Engineer: The target is a DUF1684 domain-containing protein from a Candidatus Heimdallarchaeota archaeon.

Target sequence: MSYEEEIMNWRQNRERNLNEGIMIGDMLWSPVPEDERKNLKLNFFPIDANYKFDAKITLLESKKERTFSKEDGTPSDPFLETGYVEFKHKNENIRLFFVFDEQTNGYYIAFRDSTCGKESYPNGRLLLIENVDQETIILDFNKAFNFACAYNETLSCPVTPPDNWLSFTIEAGEKVFK

Starting minibinder: MKPYSEMTREEKREAFFRFLRKTGIGPGRYSPAAARLIKKARNGELDLDFSPEQQERIEEALR

Folding the sequences together gives this model.
């Protein structure tokens, strides 16, 4: 019921889904290798409500297909660059672009902050955003999560684009797994 | 939210994609077999009268 309980439930569900797999029709699937799932424990920053923001949404007039370099040097599948969000952090206006992913019918921000390569996954983290047809949304970095590549060394994931590199720390959400 | 079995076809499709998003796996990293099922769901080619277990998992994730 409390905000802390909401975040802990989200964390527990994420951990369960990676360990057990998600059901897609009659298939259970997880990016985590089968031999690593049984006791997978995720690491998180302490819950910090100061990393929950009201953010303004701006949609791009022309949505653009965009590919990103992957860690192995090959191009990603295309994403549709759709808009950006803006919020204030320590009296600065911060902008992050988001993309539409056709596979999940979802909107995501990939971001990289100063914790990357230290406490968090080197290539950045993801936020799911919803309600992009509204003027404002809740942008809660306590729900930031790792790319699938953090759990599976055989995968190659997109590198977060420089547009979304932040010069400060976001000490919220998921930390490096290993 | 109403039980999945009472949803229209379009409501079931929306619920399935909300479920995929809520699971926290993120974009673009499904196996080829899983990706094919998801693509069929997008194109209206998948039977969305899923098993009771799949329906329950969808309902749990969305509540």
């Amino acid at each position: 019921m409390s905000y802390e309980e909401e975040i802990m439930n989200w964390r527990q569900n994420r951990e369960r889904n990676l360990n057990e797999g998600i059901m897609i029709g009659d298939m259970l699937w997880s990016p985590v290798p089968e031999d690593e799932r049984k006791n997978l424990k995720l690491n998180f920053f302490p819950i910090d409500a100061n990393y929950k923001f009201d953010a303004k949404i701006t949609l791009l007039e022309s949505k653009k297909e965009r590919t990103f370099s992957k860690e192995d040097g090959t191009p990603s599948d295309p994403f549709l660059e759709t808009g950006y969000v803006e919020f204030k952090h320590k009296n600065e206006n911060i902008r992050l672009f988001f993309v539409f992913d056709e596979q999940t019918n979802g909107y995501y921000i990939a971001f990289r902050d100063s914790t990357c390569g230290k406490e968090s996954y080197p290539n950045g983290r993801l936020l799911l955003i919803e309600n992009v047809d509204q003027e404002t949304i809740i942008l809660d970095f306590n729900k930031a999560f790792n790319f699938a590549c953090a759990y599976n060394e055989t995968l190659s994931c997109p590198v977060t684009p420089p547009d979304n590199w932040l010069s400060f720390t976001i000490e919220a959400g998921e930390k490096v797994f290993k | 939210m109403k039980p999945y079995s009472e949803m229209t076809r379009e409501e079931k499709r929306e619920a399935f994609f909300r479920f995929l998003r809520k699971t926290g796996i993120g974009p673009g990293r499904y196996s080829p077999a899983a990706a094919r099922l998801i693509k069929k769901a997008r194109n209206g080619e998948l039977d969305l009268d899923f098993s009771p277990e799949q329906q329950e998992r969808i309902e749990e994730a969305l509540r």

Analyst: All structures and binding changes here are computational predictions, not observations.

Engineer: What does Lys22→Leu + Glu60→Arg do to the binder? Lys22 grazes the target's Glu130, and Glu60 its Arg16.

Analyst: Predicted binding is about unchanged, so the starting design remains the current lead. Leu22 only brushes the target's Trp10 and Leu128. Arg60 forms a salt bridge with target Glu20 but sits near the positive Arg16, so attraction and repulsion may cancel.

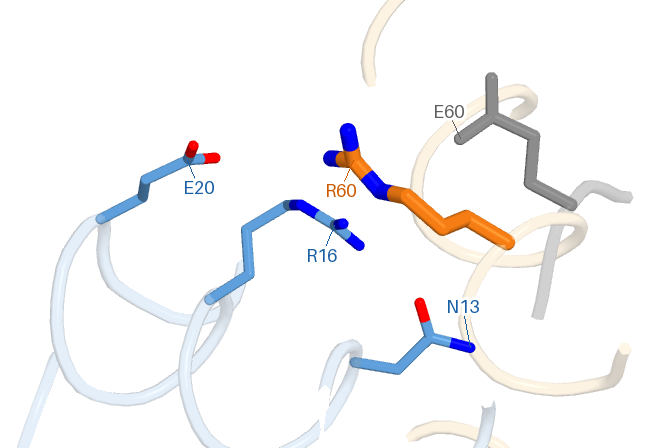
Glu60→Arg beside target Asn13, Arg16 and Glu20, with the old side chain gray, the new one orange and target residues blue. Only one of the repeated predictions is pictured each time, with dashes for its possible hydrogen bonds; the text follows the consensus of the predictions, so the two can differ.

Engineer: And Tyr30→Gln? This loop tyrosine rests against the target's Ile24, Trp29, Gln103 and Thr104.

Analyst: The modelled interaction gets weaker, and Tyr30 stays. Glutamine keeps only the Trp29 contact, probably because a slim polar chain cannot span the surface that the ring covers.

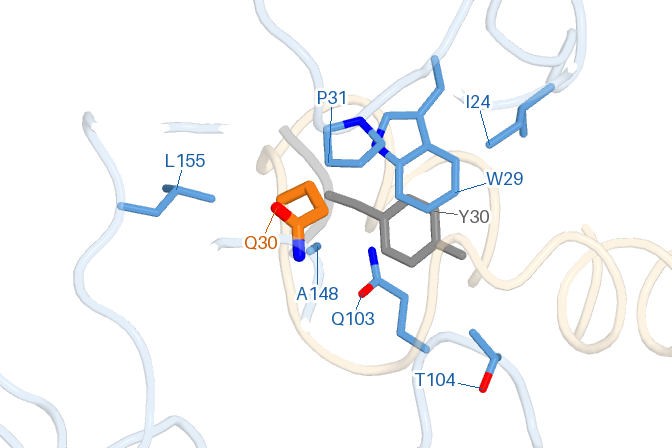
Tyr30→Gln with target Ile24, Trp29, Gln103 and Thr104.

Engineer: In the same loop, Ile25 nestles against the target's Ile22, Trp29 and Pro31. What about Ile25→Lys?

Analyst: That mutant is far less likely to bind, by the model, and is dropped. It cannot be placed reliably on the target. Burying a charge among those nonpolar side chains is the likely cost.

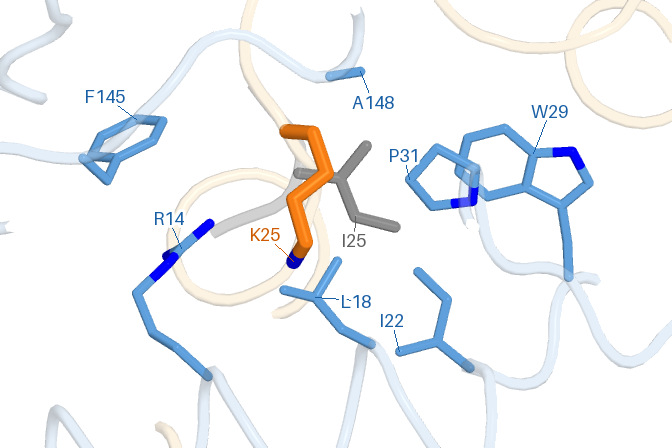
Ile25→Lys with target Ile22, Trp29 and Pro31.

Engineer: Take Phe17→Arg + Ser31→Gln. Phe17, in helix 1, lies on the target's Thr104 and Asn105, while loop residue Ser31 touches its Trp29.

Analyst: The predicted loss is large, so neither is kept. No dependable bound structure emerges. Losing the aromatic face or crowding the tryptophan could be responsible, but the pair cannot be separated.

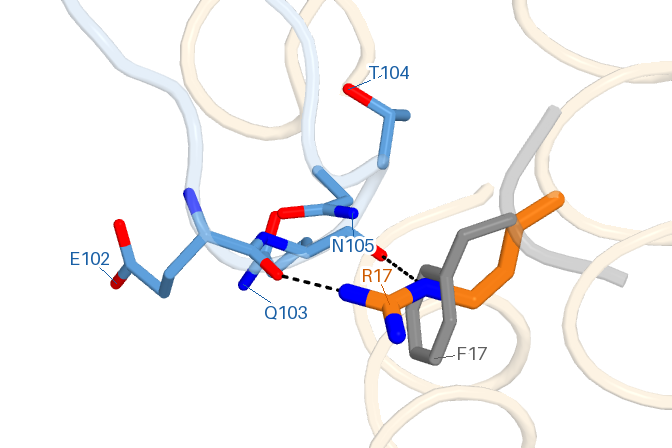
Phe17→Arg with target Gln103, Thr104 and Asn105.

Engineer: How does Phe50→Tyr fare? The ring sits in a loop, against the target's Gly25.

Analyst: It is predicted to bind more tightly and becomes the current lead. Tyr50 still covers Gly25, hydrogen-bonds to its backbone and also reaches target Met23. The hydroxyl may help seat the ring, though contacts shift elsewhere too, including a new hydrogen bond from binder Ser31 to target Trp29.

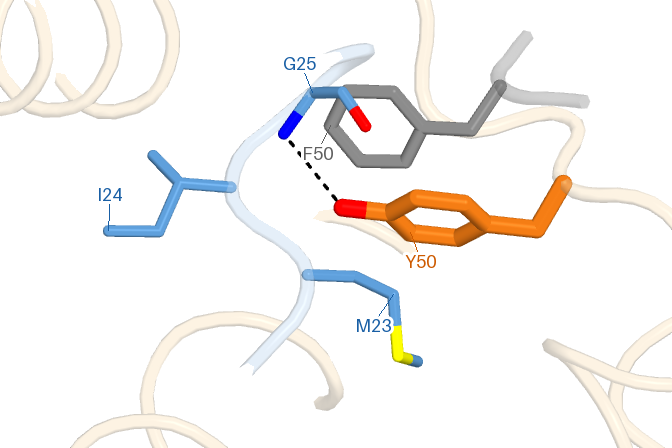
Phe50→Tyr with target Met23, Ile24 and Gly25.

Engineer: What happens with Arg29→Gln + Ala33→Glu? Loop residue Arg29 leans on the target's Ala148 and Cys157, and Ala33, in helix 2, hardly reaches its Met27.

Analyst: The modelled interaction gets stronger, and both join the current lead. Gln29 keeps those contacts, adds target Phe147 and hydrogen-bonds to the Ala148 backbone. The longer Glu33 rests on Met27. Either improved fit could account for the gain.

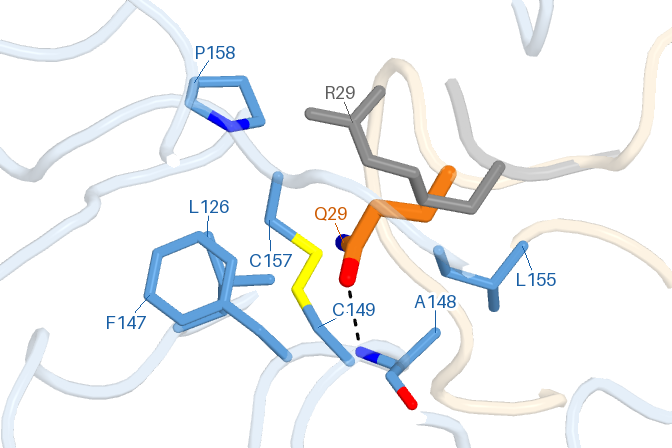
Arg29→Gln with target Phe147, Ala148 and Cys157.

Engineer: In helix 3, Gln54 contacts the target's Met23. Does Gln54→Phe change anything?

Analyst: It brings a predicted gain and is carried forward. Phe54 lies across both Ile22 and Met23 of the target, a nonpolar stretch of strand that plausibly suits a ring better than an amide. Binder Arg57 also gains a salt bridge with target Glu20.

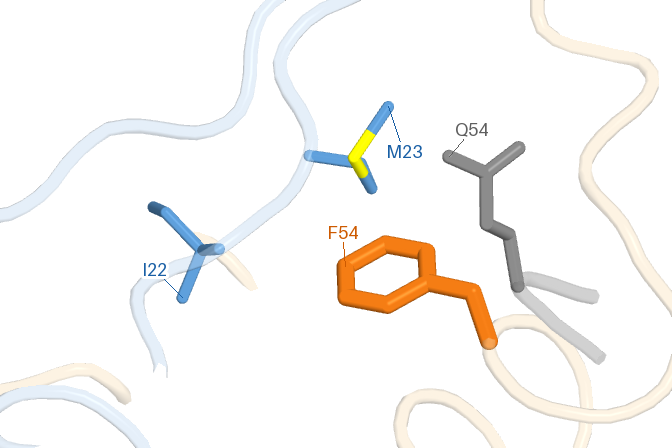
Gln54→Phe with target Ile22 and Met23.

Engineer: Consider Thr23→Asp + Arg57→Glu. Thr23, in helix 1, touches the target's Asn17 and Ile22, and its backbone hydrogen-bonds to Arg14. Besides that salt bridge, Arg57 lies against target Arg16 and hydrogen-bonds to Asn17 and the Gly21 backbone.

Analyst: This mutant is predicted to bind much more weakly and is discarded. Asp23 retains only Ile22. Glu57 loses the arginine's partners, instead contacting target Met23 and hydrogen-bonding to its backbone. Dismantling that polar network probably matters, as may added negative charge near Glu20, but neither mutation can be blamed alone.

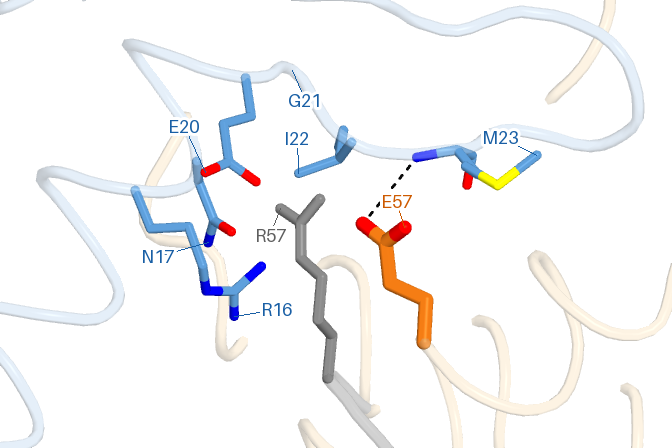
Arg57→Glu with target Arg16, Asn17, Glu20, Gly21 and Met23.

Engineer: What of Asp47→Asn, at a loop position that just skims the target's Gly25?

Analyst: The prediction hardly moves, so Asp47 stays. Asparagine is equally peripheral, which suggests that the charge here matters little.

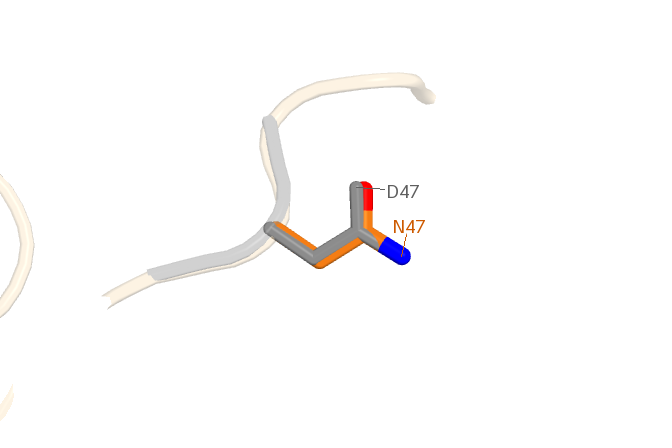
Asp47→Asn, with no target residue close enough to be drawn.

Engineer: And Gln29→Arg? In the current lead, the glutamine touches the target's Phe147 and Ala148 and hydrogen-bonds to the backbone of Ala148 and Cys149.

Analyst: Restoring arginine is expected to hurt, so Gln29 is retained. Arg29 contacts Ala148 and target Cys157, without those hydrogen bonds. Its long, charged chain may suit this site poorly; in the starting design it lay near the target's positive Lys70. Replacing it probably contributed to the earlier paired gain.

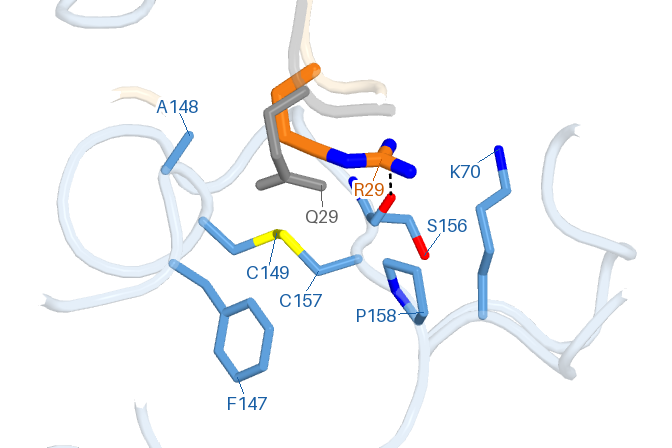
Gln29→Arg with target Lys70, Phe147, Ala148, Cys149 and Cys157.

Engineer: Arg42, in helix 2, hydrogen-bonds to the backbone of the target's Glu102 and Gln103. What does Arg42→Ser do?

Analyst: Modelled binding stays about level, and the current lead stands. Serine makes no lasting target contact, so those hydrogen bonds seem to add little, perhaps because water can replace them.

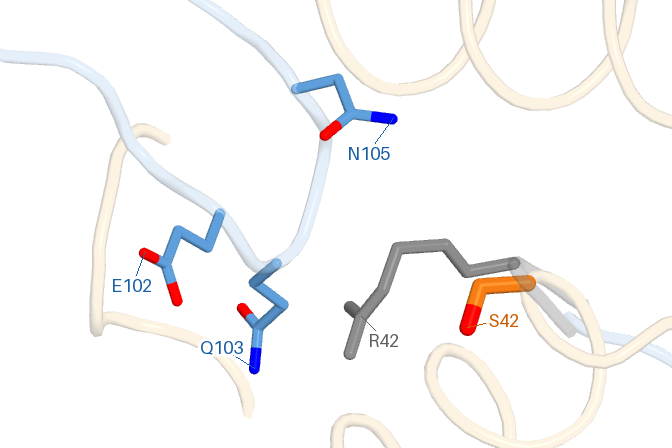
Arg42→Ser with target Glu102, Gln103 and Asn105.

Engineer: How about Tyr50→Phe? The tyrosine now covers the target's Met23 and Gly25 and hydrogen-bonds to the backbone of both.

Analyst: There is no clear predicted change, and Tyr50 remains. Phenylalanine loses the hydrogen bonds but keeps both packing contacts. The hydroxyl's earlier benefit may depend on its surroundings, and it seems dispensable now that binder Phe54 also covers Met23.

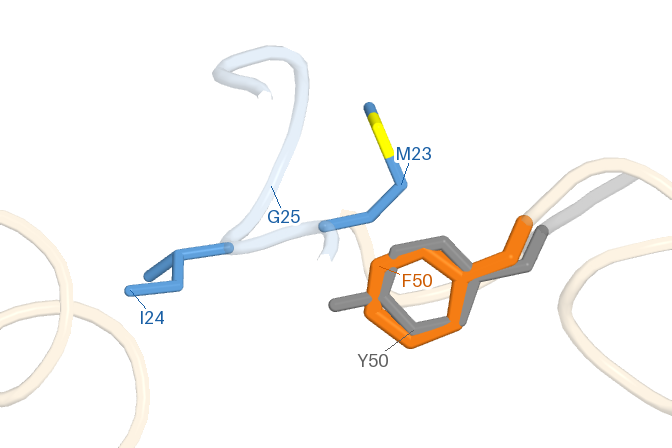
Tyr50→Phe with target Met23, Ile24 and Gly25.

Engineer: What about Lys22→Arg + Gln29→Ala? Lys22, in helix 1, now forms a salt bridge with the target's Glu130, and Gln29 has its contacts with target Phe147, Ala148 and Cys149.

Analyst: Together they are expected to help, giving a new current lead. Arg22 keeps the salt bridge, while Ala29 only grazes the target. Elsewhere, binder Ile25 regains target Ile22, and the backbone of binder Thr23 hydrogen-bonds to target Asn17. The loop may settle better, though neither mutation earns the credit alone. Glutamine's hydrogen bonds appear unnecessary in this combination.

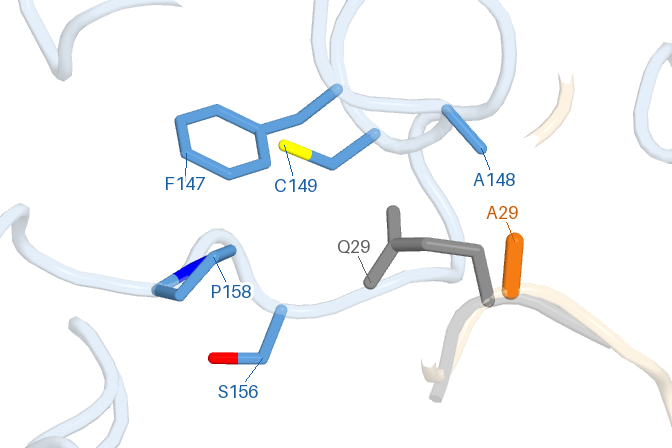
Gln29→Ala with target Phe147, Ala148 and Cys149.

Engineer: Take Ala34→Gly + Leu46→Ile. Ala34, in helix 2, meets the target's Trp29, and loop residue Leu46 rests on its Ile24 and Gly25.

Analyst: The result is a predicted loss, and both are left out. Gly34 no longer packs against Trp29, Ile46 scarcely reaches Gly25, and binder Leu37 loses target Ile24. Looser nonpolar packing is the likely reason, and glycine may also destabilize the helix.

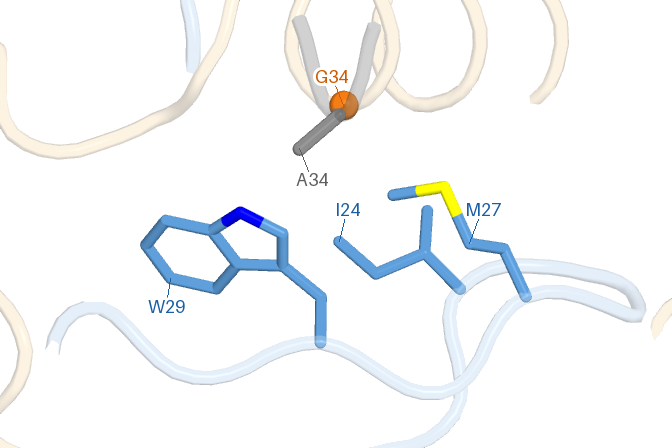
Ala34→Gly with target Ile24, Met27 and Trp29.

Engineer: And Gly26→Met + Pro27→Leu? In the loop, Gly26 brushes the target's Tyr108, Leu126 and Phe145, while Pro27 fits against its Phe79, Asp101, Tyr108 and Leu126.

Analyst: By the model, this mutant is less likely to bind, so the current lead is unchanged. Met26 takes over Asp101 and Tyr108, and Leu27 keeps Phe79 and Leu126. However, binder Ile25 loses target Ile22, and binder Tyr30 loses target Gln103. Replacing glycine and proline together may distort the loop that positions them.

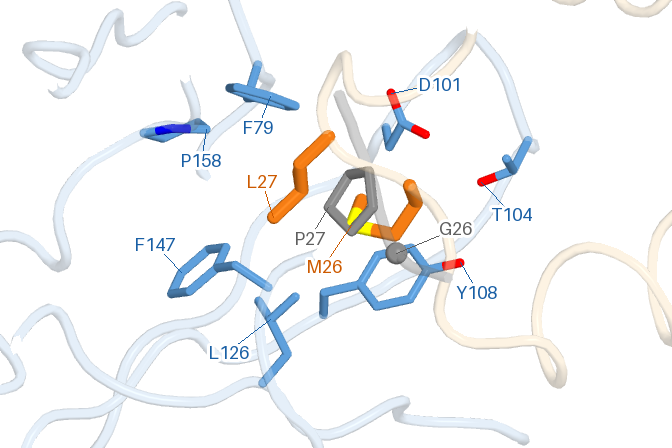
Gly26→Met + Pro27→Leu with target Phe79, Asp101, Tyr108 and Leu126.

Engineer: Which design is best overall?

Analyst: The one carrying Lys22→Arg + Arg29→Ala + Ala33→Glu + Phe50→Tyr + Gln54→Phe relative to the start. It is predicted to bind much more tightly, with a confidently modelled interface.

Final sequence: MKPYSEMTREEKREAFFRFLRRTGIGPGAYSPEAARLIKKARNGELDLDYSPEFQERIEEALR

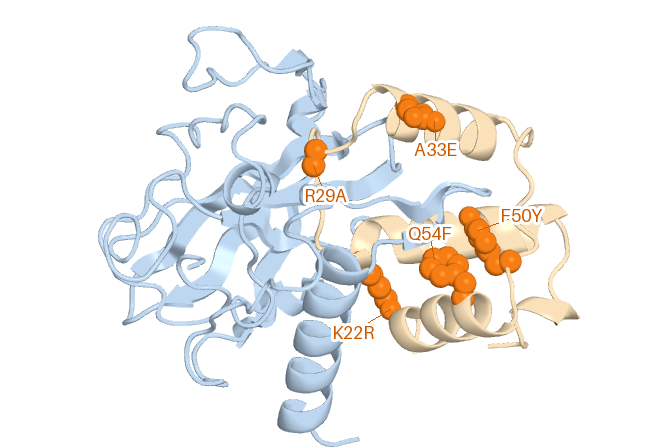
The whole final complex, with the target pale blue, the binder pale orange and side chains that differ from the start as orange spheres.

Engineer: What does this target want from a binder?

Analyst: The predictions favor close nonpolar packing on the target's Ile22, Met23, Ile24 and Trp29. On the binder, that means a hydrophobic side chain at 25 and aromatic rings at 30 and 54. Position 50 takes either tyrosine or phenylalanine once Phe54 is present. Evidence from paired mutations also favors keeping Phe17, a small Ser31, Gly26 and Pro27 in the loop, and the snug Ala34 and Leu46.

Among the binder's polar contacts, the predictions support Thr23 and Arg57 together near target Asn17. Arg22 facing target Glu130 and Glu33 on target Met27 belong to the best design, though neither is tested alone. Position 29 does well with glutamine, or with alanine alongside Arg22, while 42 and 47 tolerate the changes tried. The predictions argue against lysine at 25, glutamine at 30, arginine at 29, and acidic residues at 23 and 57 together.